# Substitutions in a minibinder against a Spirochaetota cupin

The target is a cupin type-2 domain-containing protein from Spirochaetota.

Target sequence: MDYSINENDVPWTPHPTGLDGVEMKKLRSKENGTFQESIALVKIERGALVPSHIHQKEDDNLYILAGSGKMKVADKLYELKKGVQITVPAGIQHEIFDITEELLIYDVFAPGTF

Starting minibinder: MLSAEKLAKYASNFAKYYGPDSLMILLVENFGEEDAAELFVRVMKILERFGDPKSPEEKRRVYDAIEKEIEEMRASR

Folding the sequences together gives this model.
């Protein structure tokens, strides 16, 4: 098992949902021996929408590396910008929208989903 | 305003990737609660019938089946 990975060696791929303008890099997954959490980079184009959804069993932990947008978590509205961290607990509805600058997100799901 | 084609793709993939509750949320946002509840049942039956499509062609058949149900629901309004 290699304990280090460089994101430059991981290609951007379309998000599994097929959402327009949403891509991901899987950094840690069961494919490389990571089972207790899943770790990805997510890139969301300016003007794209991530429709409201929930994660059934996992918390969704986002750290904003770059870009600008808004996120609704339950009934609360948050501005997204570099340095913002959001934890969305399992079962909590959330949506990402009003993306005015391409978002780059370090995303950790616990427990693992991929 | 999502096309029936895009909504069918998202419906199938949300059900698989996020689960059935997220499928329902997506449908409610596009159709309202009553129509979404009916469409949810139809979509879940389609997904059960097709199982786990592996090829692009199999996935397209699933998307086409769901798209037809979406178009029929929209036309009945």
């Amino acid at each position: 098992m290699d304990y280090s990975i460089n994101e430059n060696d991981v290609p951007w791929t379309p998000h599994p949902t097929g959402l327009d303008g949403v891509e991901m890099k899987k950094l840690r997954s069961k494919e490389n021996g990571t089972f207790q959490e899943s770790i990805a980079l997510v890139k969301i184009e300016r003007g794209a929408l991530v429709p409201s959804h929930i994660h059934q069993k996992e918390d969704d932990n986002l750290y904003i590396l770059a870009g600008s947008g808004k996120m609704k978590v339950a009934d609360k509205l948050y501005e997204l910008k570099k340095g913002v961290q959001i934890t969305v607990p399992a079962g909590i509805q959330h949506e990402i929208f009003d993306i005015t600058e391409e978002l780059l997100i370090y995303d950790v799901f616990a427990p693992g989903t991929f | 305003m999502l096309s029936a084609e895009k909504l069918a793709k998202y419906a199938s993939n949300f059900a698989k990737y996020y689960g059935p509750d997220s499928l329902m949320i997506l449908l409610v946002e596009n159709f309202g609660e009553e129509d979404a509840a009916e469409l949810f049942v139809r979509v879940m039956k389609i997904l059960e019938r097709f199982g786990d499509p592996k090829s692009p062609e199999e996935k397209r058949r699933v998307y086409d089946a769901i798209e037809k149900e979406i178009e029929e629901m929209r036309a009945s309004r």

All structures and changes in binding described here are computed by a model, not measured.

## Round 1

The first variant combines p.Tyr17Lys and p.Tyr18Ser in the binder's first helix. Tyr17 lies against the target's His15, Pro16 and Thr17, and Tyr18 against its Thr17, His53 and His55.

It ranks far lower than the starting design, and the model cannot place it reliably. Losing two neighboring rings probably strips too much packing from these target loops, though either substitution could be responsible.

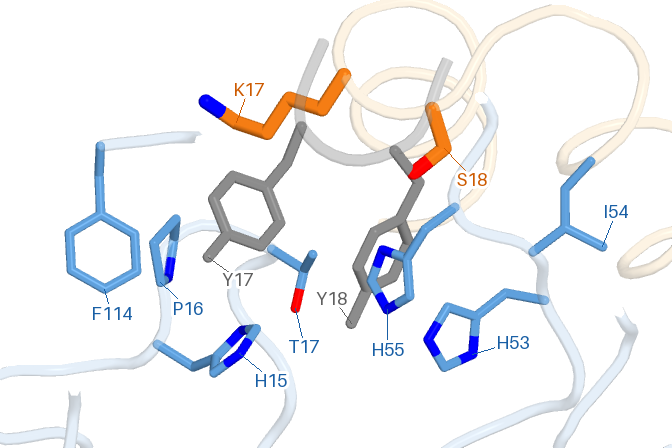
p.Tyr17Lys and p.Tyr18Ser near target His15, Thr17 and His53, with old side chains gray, new ones orange and target residues blue. Each close-up shows one of several predicted models, with close polar atoms joined by dashes; the description keeps to bonds found in a majority of the models.

## Round 2

Next come p.Ser3Pro, p.Glu29Ser and p.Met73Ile. Binder Glu29 grazes the target's Ser52 and Gln93, while the other two make no lasting contact.

The ranking is essentially unchanged, so the starting design stays. None of the new residues engages the target, which suggests that Glu29 contributes little.

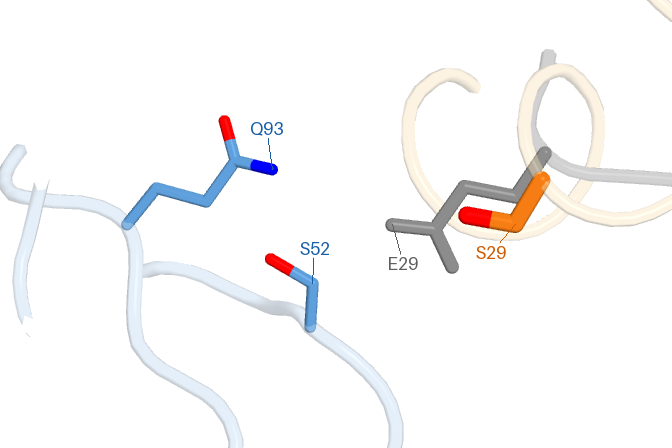
p.Glu29Ser beside target Ser52 and Gln93.

## Round 3

This round pairs p.Lys6Trp with p.Phe14Tyr. Binder Lys6 forms a salt bridge with target Asp20, and Phe14 nestles against target Thr17, Leu19 and Pro51.

The pair underperforms badly in silico, with no dependable binding mode. Tryptophan cannot form the salt bridge, and tyrosine brings a hydroxyl to a largely nonpolar patch. Either could be costly.

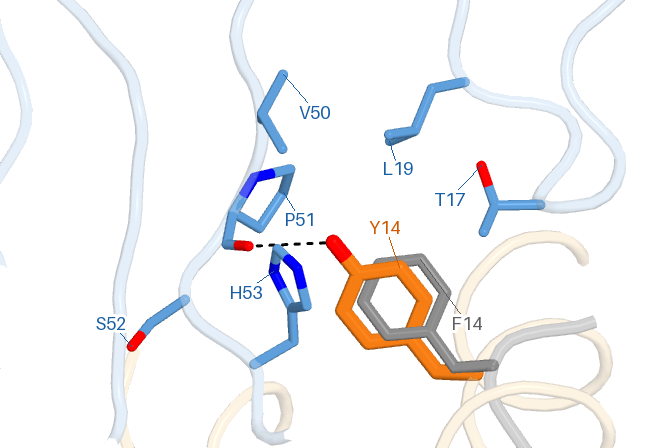
p.Phe14Tyr among target Thr17, Leu19 and Pro51.

## Round 4

A single substitution, p.Ser22Phe, alters the binder's second helix. The serine sits against target His53 and hydrogen-bonds to the backbone of target Ile54.

This variant ranks much lower and has no convincing pose. Phenylalanine lacks a hydrogen-bonding side chain and is probably too bulky so close to the target's backbone.

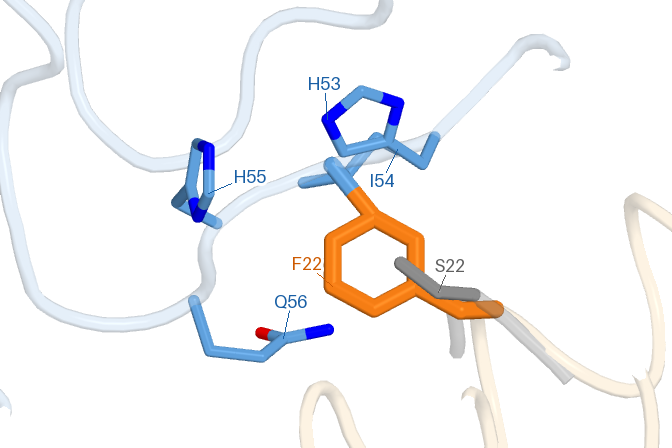
p.Ser22Phe beside target His53 and Ile54.

## Round 5

With p.Tyr10Ala, the binder gives up a ring that covers target Gly18 and Leu19 and a hydrogen bond to the backbone of target Asp20.

The ranking drops steeply, and the placement becomes uncertain. A methyl group can replace neither interaction, so Tyr10 looks like an anchor on this loop.

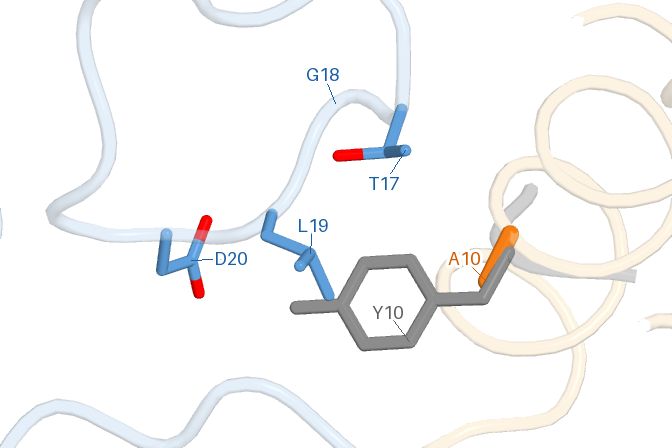
p.Tyr10Ala next to target Gly18, Leu19 and Asp20.

## Round 6

Here p.Tyr18Phe accompanies p.Asp21Tyr. Binder Tyr18 contacts target Thr17, His53 and His55, while Asp21 touches target Ile54 and hydrogen-bonds to target Gln56.

The variant performs on a par with the starting design and is not kept. Phe18 retains all three partners, and Tyr21 still meets Ile54 but loses the hydrogen bond. Both that bond and the Tyr18 hydroxyl appear dispensable.

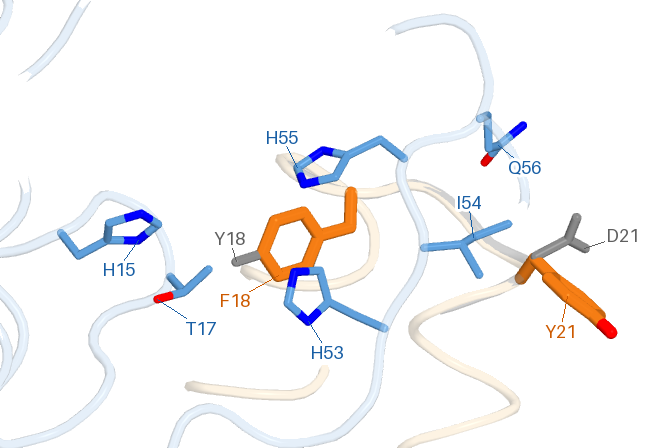
p.Tyr18Phe and p.Asp21Tyr near target His53, Ile54, His55 and Gln56.

## Round 7

Three substitutions arrive together: p.Phe14Leu, p.Ile25Phe and p.Glu29Asp. Binder Phe14 covers target Thr17, Leu19 and Pro51. Ile25 rests on target Ser52 and Gln93, which Glu29 only brushes.

The combination ranks lower, without a trustworthy pose. Leucine may underfill the space at position 14, or phenylalanine may crowd position 25, but the effects cannot be separated.

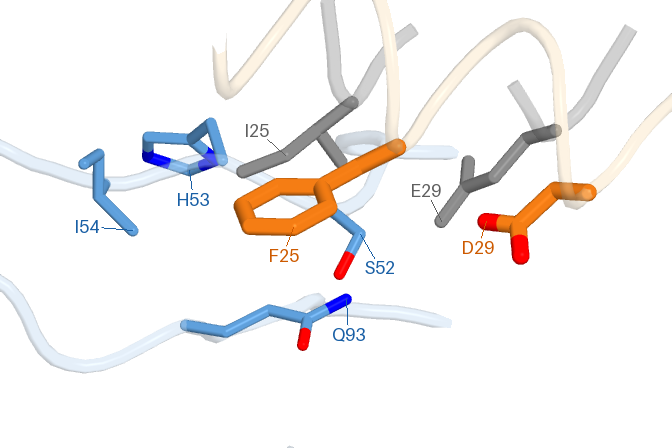
p.Ile25Phe and p.Glu29Asp facing target Ser52 and Gln93.

## Round 8

On its own, p.Tyr17Asn replaces the binder ring lying along target His15, Pro16 and Thr17.

The result is about level, and the starting design remains the best design so far. Asn17 only skims Pro16 and Thr17, so the ring's packing seems optional. The drop in round 1 therefore more likely reflects the incoming lysine or the loss of Tyr18.

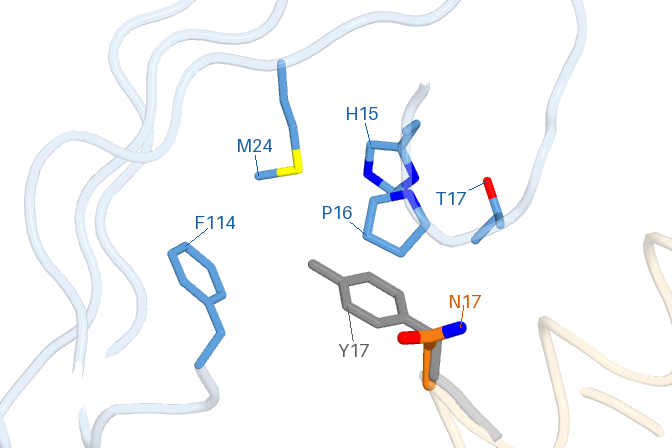
p.Tyr17Asn beside target His15, Pro16 and Thr17.

## Round 9

This variant carries p.Lys6Ile, p.Tyr18Leu and p.Ser22Asp. The original binder residues supply, respectively, the salt bridge to target Asp20, packing on target Thr17, His53 and His55, and a hydrogen bond to the target's Ile54 backbone.

It underperforms in silico. Ile6 hardly reaches Asp20, although binder Lys9 takes over the salt bridge. Leu18 misses His55, while Asp22 keeps the backbone bond. Elsewhere, binder Tyr17 loses target His15, and binder Ile25 replaces Asp21 against Ile54. Thinner packing on the histidines is one plausible cause.

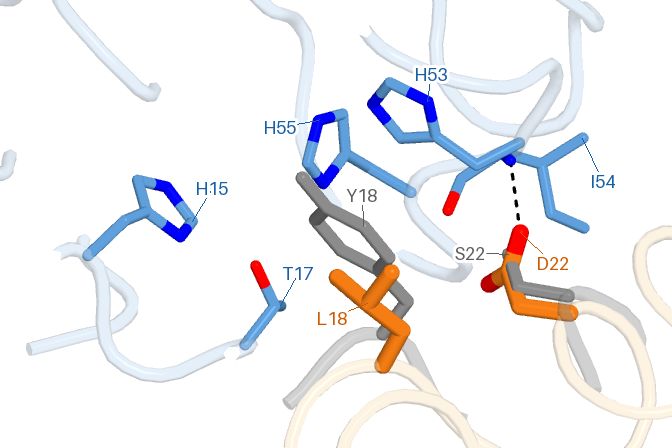
p.Tyr18Leu and p.Ser22Asp near target His53, Ile54 and His55.

## Round 10

Now p.Phe14Met joins p.Asp21Glu. Binder Phe14 sits on target Thr17, Leu19 and Pro51, and Asp21 contacts target Ile54 and Gln56.

The design ranks below the best design so far. Met14 touches target Thr17 and His53 but leaves Leu19 and Pro51. Glu21 keeps only Ile54, and binder Tyr10 gains a hydrogen bond to target Asp20. Since losing the Gln56 bond is tolerated in round 6, the lost hydrophobic packing is the likelier cost.

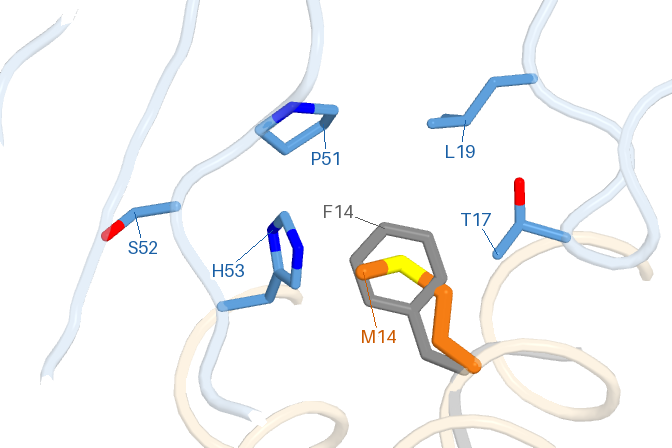
p.Phe14Met among target Thr17, Leu19, Pro51 and His53.

## Round 11

The substitution p.Gly19Asn falls in the loop between the binder's first two helices, where glycine has no stable contact with the target.

It outperforms the starting design in silico and becomes the best design so far. Asn19 hydrogen-bonds to the backbone of target Ile54 and leans on target Gln56. An amide suits exposed backbone, and this extra attachment probably explains the gain.

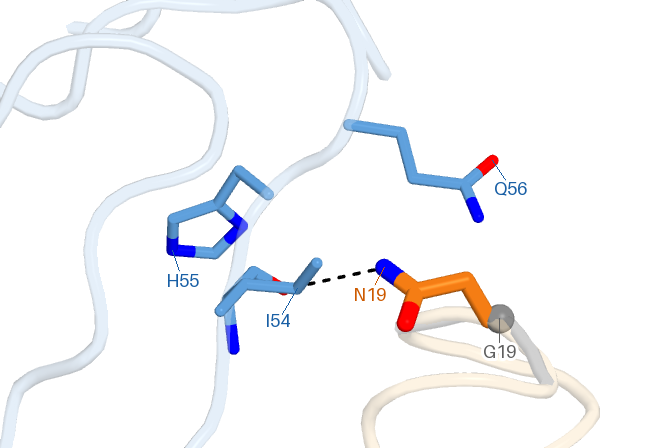
p.Gly19Asn next to target Ile54, His55 and Gln56.

## Round 12

On that background, p.Leu2Phe is tried with p.Asp21Glu. Leu2, near the binder's N-terminus, has no regular target partner, while Asp21 touches target Ile54 and hydrogen-bonds to target Gln56.

The pair ranks higher, and both are carried forward. Phe2 reaches target Pro51, and Glu21 keeps Ile54 without the Gln56 bond. Aromatic rings pack well against proline, making Phe2 an appealing explanation, although it is not tested alone.

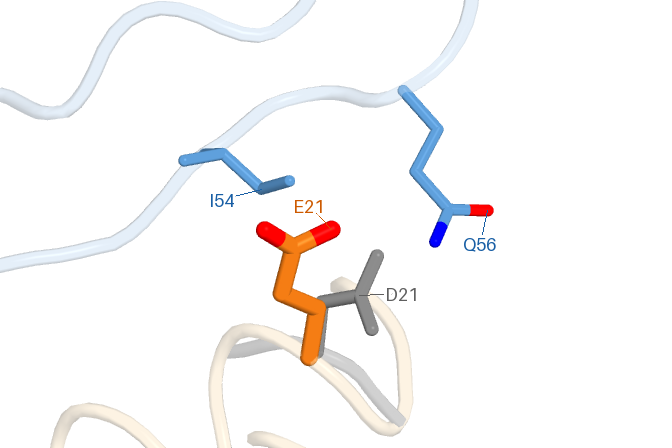
p.Asp21Glu beside target Ile54 and Gln56.

## Round 13

This round combines p.Tyr17Phe and p.Glu29Asp. Binder Tyr17 contacts target His15, Pro16 and Thr17, and Glu29 now lies near the similarly charged target Glu95.

The ranking holds steady, and neither is adopted. Phe17 keeps His15 and Pro16, while the shorter Asp29 just brushes target Ser52. Both positions again seem forgiving.

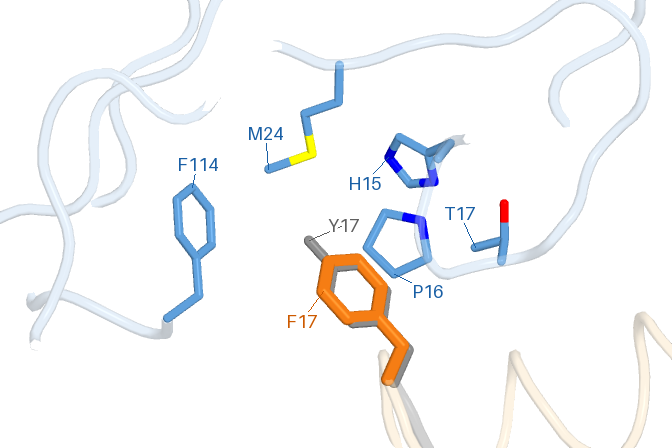
p.Tyr17Phe alongside target His15, Pro16 and Thr17.

## Round 14

The substitutions are p.Phe14Thr, p.Glu21Leu and p.Ser22Tyr. Binder Phe14 covers target Thr17, Leu19 and Pro51, Glu21 meets target Ile54, and Ser22 touches target His53 and bonds to the Ile54 backbone.

This variant falls far below the best design so far and cannot be docked with confidence. A large ring at position 22 echoes round 4, and threonine probably leaves a gap at position 14.

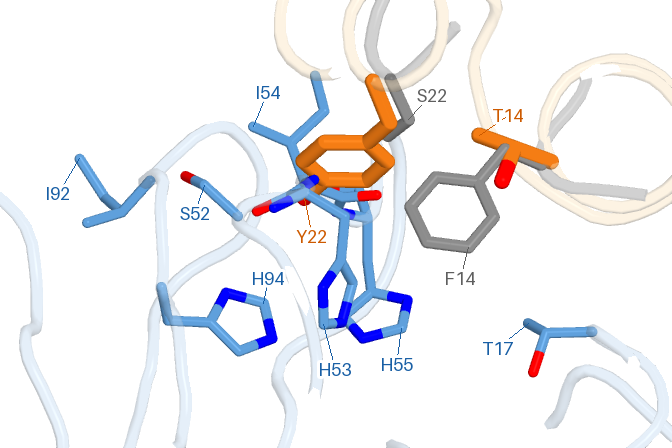
p.Ser22Tyr and p.Phe14Thr near target Thr17, His53 and Ile54, with the variant overlaid on the earlier design's pose.

## Round 15

Here p.Lys9Met is paired with p.Asn19Asp. Binder Lys9 touches target Gly18 and hydrogen-bonds to its backbone. Asn19 bonds to the target's Ile54 backbone and rests on its Gln56.

The variant underperforms by a wide margin. Met9 still touches Gly18, but without the hydrogen bond. Asp19 contacts Ile54 and Gln56, shifting its bond to the Gln56 backbone, and binder Leu26 loses target Pro51. Neither new side chain normally donates hydrogen bonds, which may matter opposite backbone carbonyls.

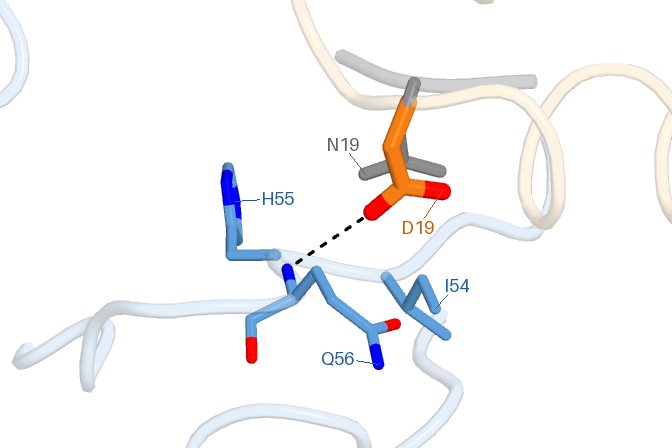
p.Asn19Asp beside target Ile54, His55 and Gln56.

## Round 16

The substitutions p.Ala4Ser, p.Met24Arg and p.Phe31Leu affect binder residues in the first two helices that have no persistent target contact.

Together they outperform the best design so far in silico, and all three are kept. The new residues also stay clear of the target, so contacts do not explain the gain.

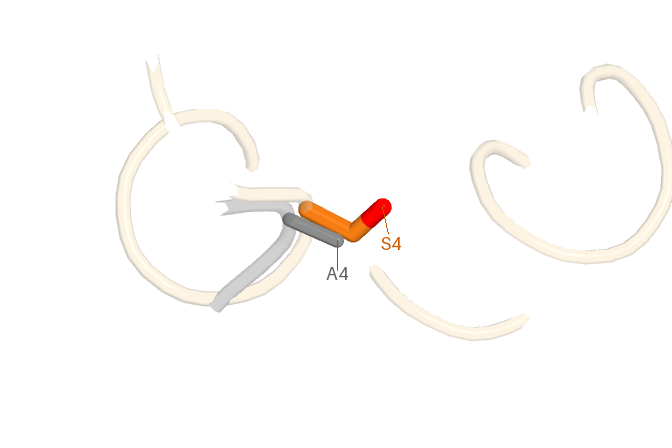
p.Ala4Ser, with no target residue close enough to draw.

## Round 17

This variant combines p.Lys6Asn, p.Tyr10Val and p.Asn13Arg. Binder Lys6 pairs with target Asp20, and Tyr10 covers target Gly18 and Leu19 while bonding to the Asp20 backbone. Asn13 touches target Thr17 and bonds to its backbone.

It ranks far lower. Asn6 scarcely reaches Asp20, Val10 keeps only Leu19, and Arg13 lies on Thr17 and Gly18 without a hydrogen bond. Losing three polar links to one loop probably accounts for the drop, consistent with round 5.

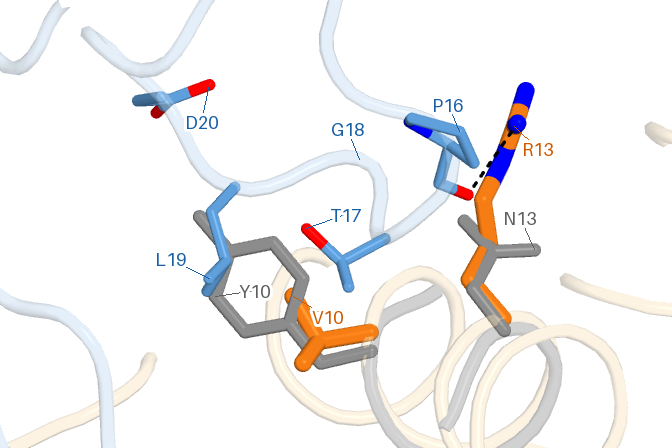
p.Tyr10Val and p.Asn13Arg along target Thr17, Gly18, Leu19 and Asp20.

## The best design and what the target wants

The best design overall comes from round 16 and carries p.Leu2Phe, p.Ala4Ser, p.Gly19Asn, p.Asp21Glu, p.Met24Arg and p.Phe31Leu. It ranks far higher than the start, with a confidently predicted interface.

Final minibinder: MFSSEKLAKYASNFAKYYNPESLRILLVENLGEEDAAELFVRVMKILERFGDPKSPEEKRRVYDAIEKEIEEMRASR

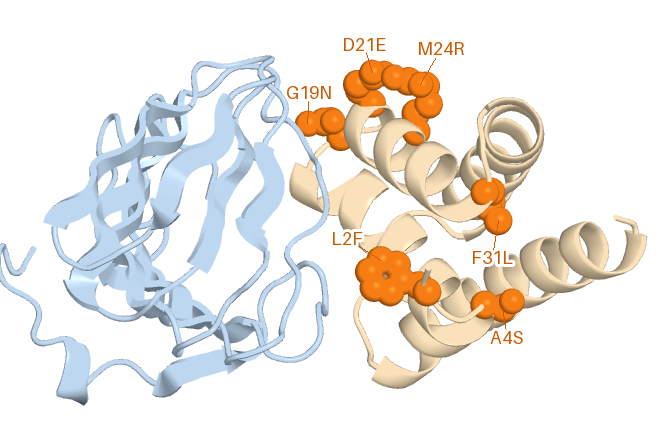
The final complex, with the target pale blue, the binder pale orange and side chains that differ from the start as orange spheres.

The predictions favor a binder that grips two target loops. Along the target's His15 to Asp20, binder Tyr10 is the clearest anchor, combining a ring with a backbone hydrogen bond. The predictions also favor keeping binder Lys6 and Lys9 for salt bridges to Asp20, and Asn13 for its bond to the Thr17 backbone, though these three change only in combinations.

Along the target's Pro51 to Gln56, they favor asparagine at binder position 19 and a small polar residue such as Ser22, both bonding to the Ile54 backbone. Binder Phe14 and an aromatic residue at position 18 span the two loops, while Phe2, Ile25 and Leu26 add nonpolar packing around target Pro51 and Ser52.

Binder positions 17, 21 and 29 tolerate some variety. The changes to avoid, by these predictions, are large rings at position 22, shrinking Tyr10 and, on evidence from combined substitutions, replacing Phe14, removing the ring at position 18 or giving up hydrogen-bond donors that face the target's backbone.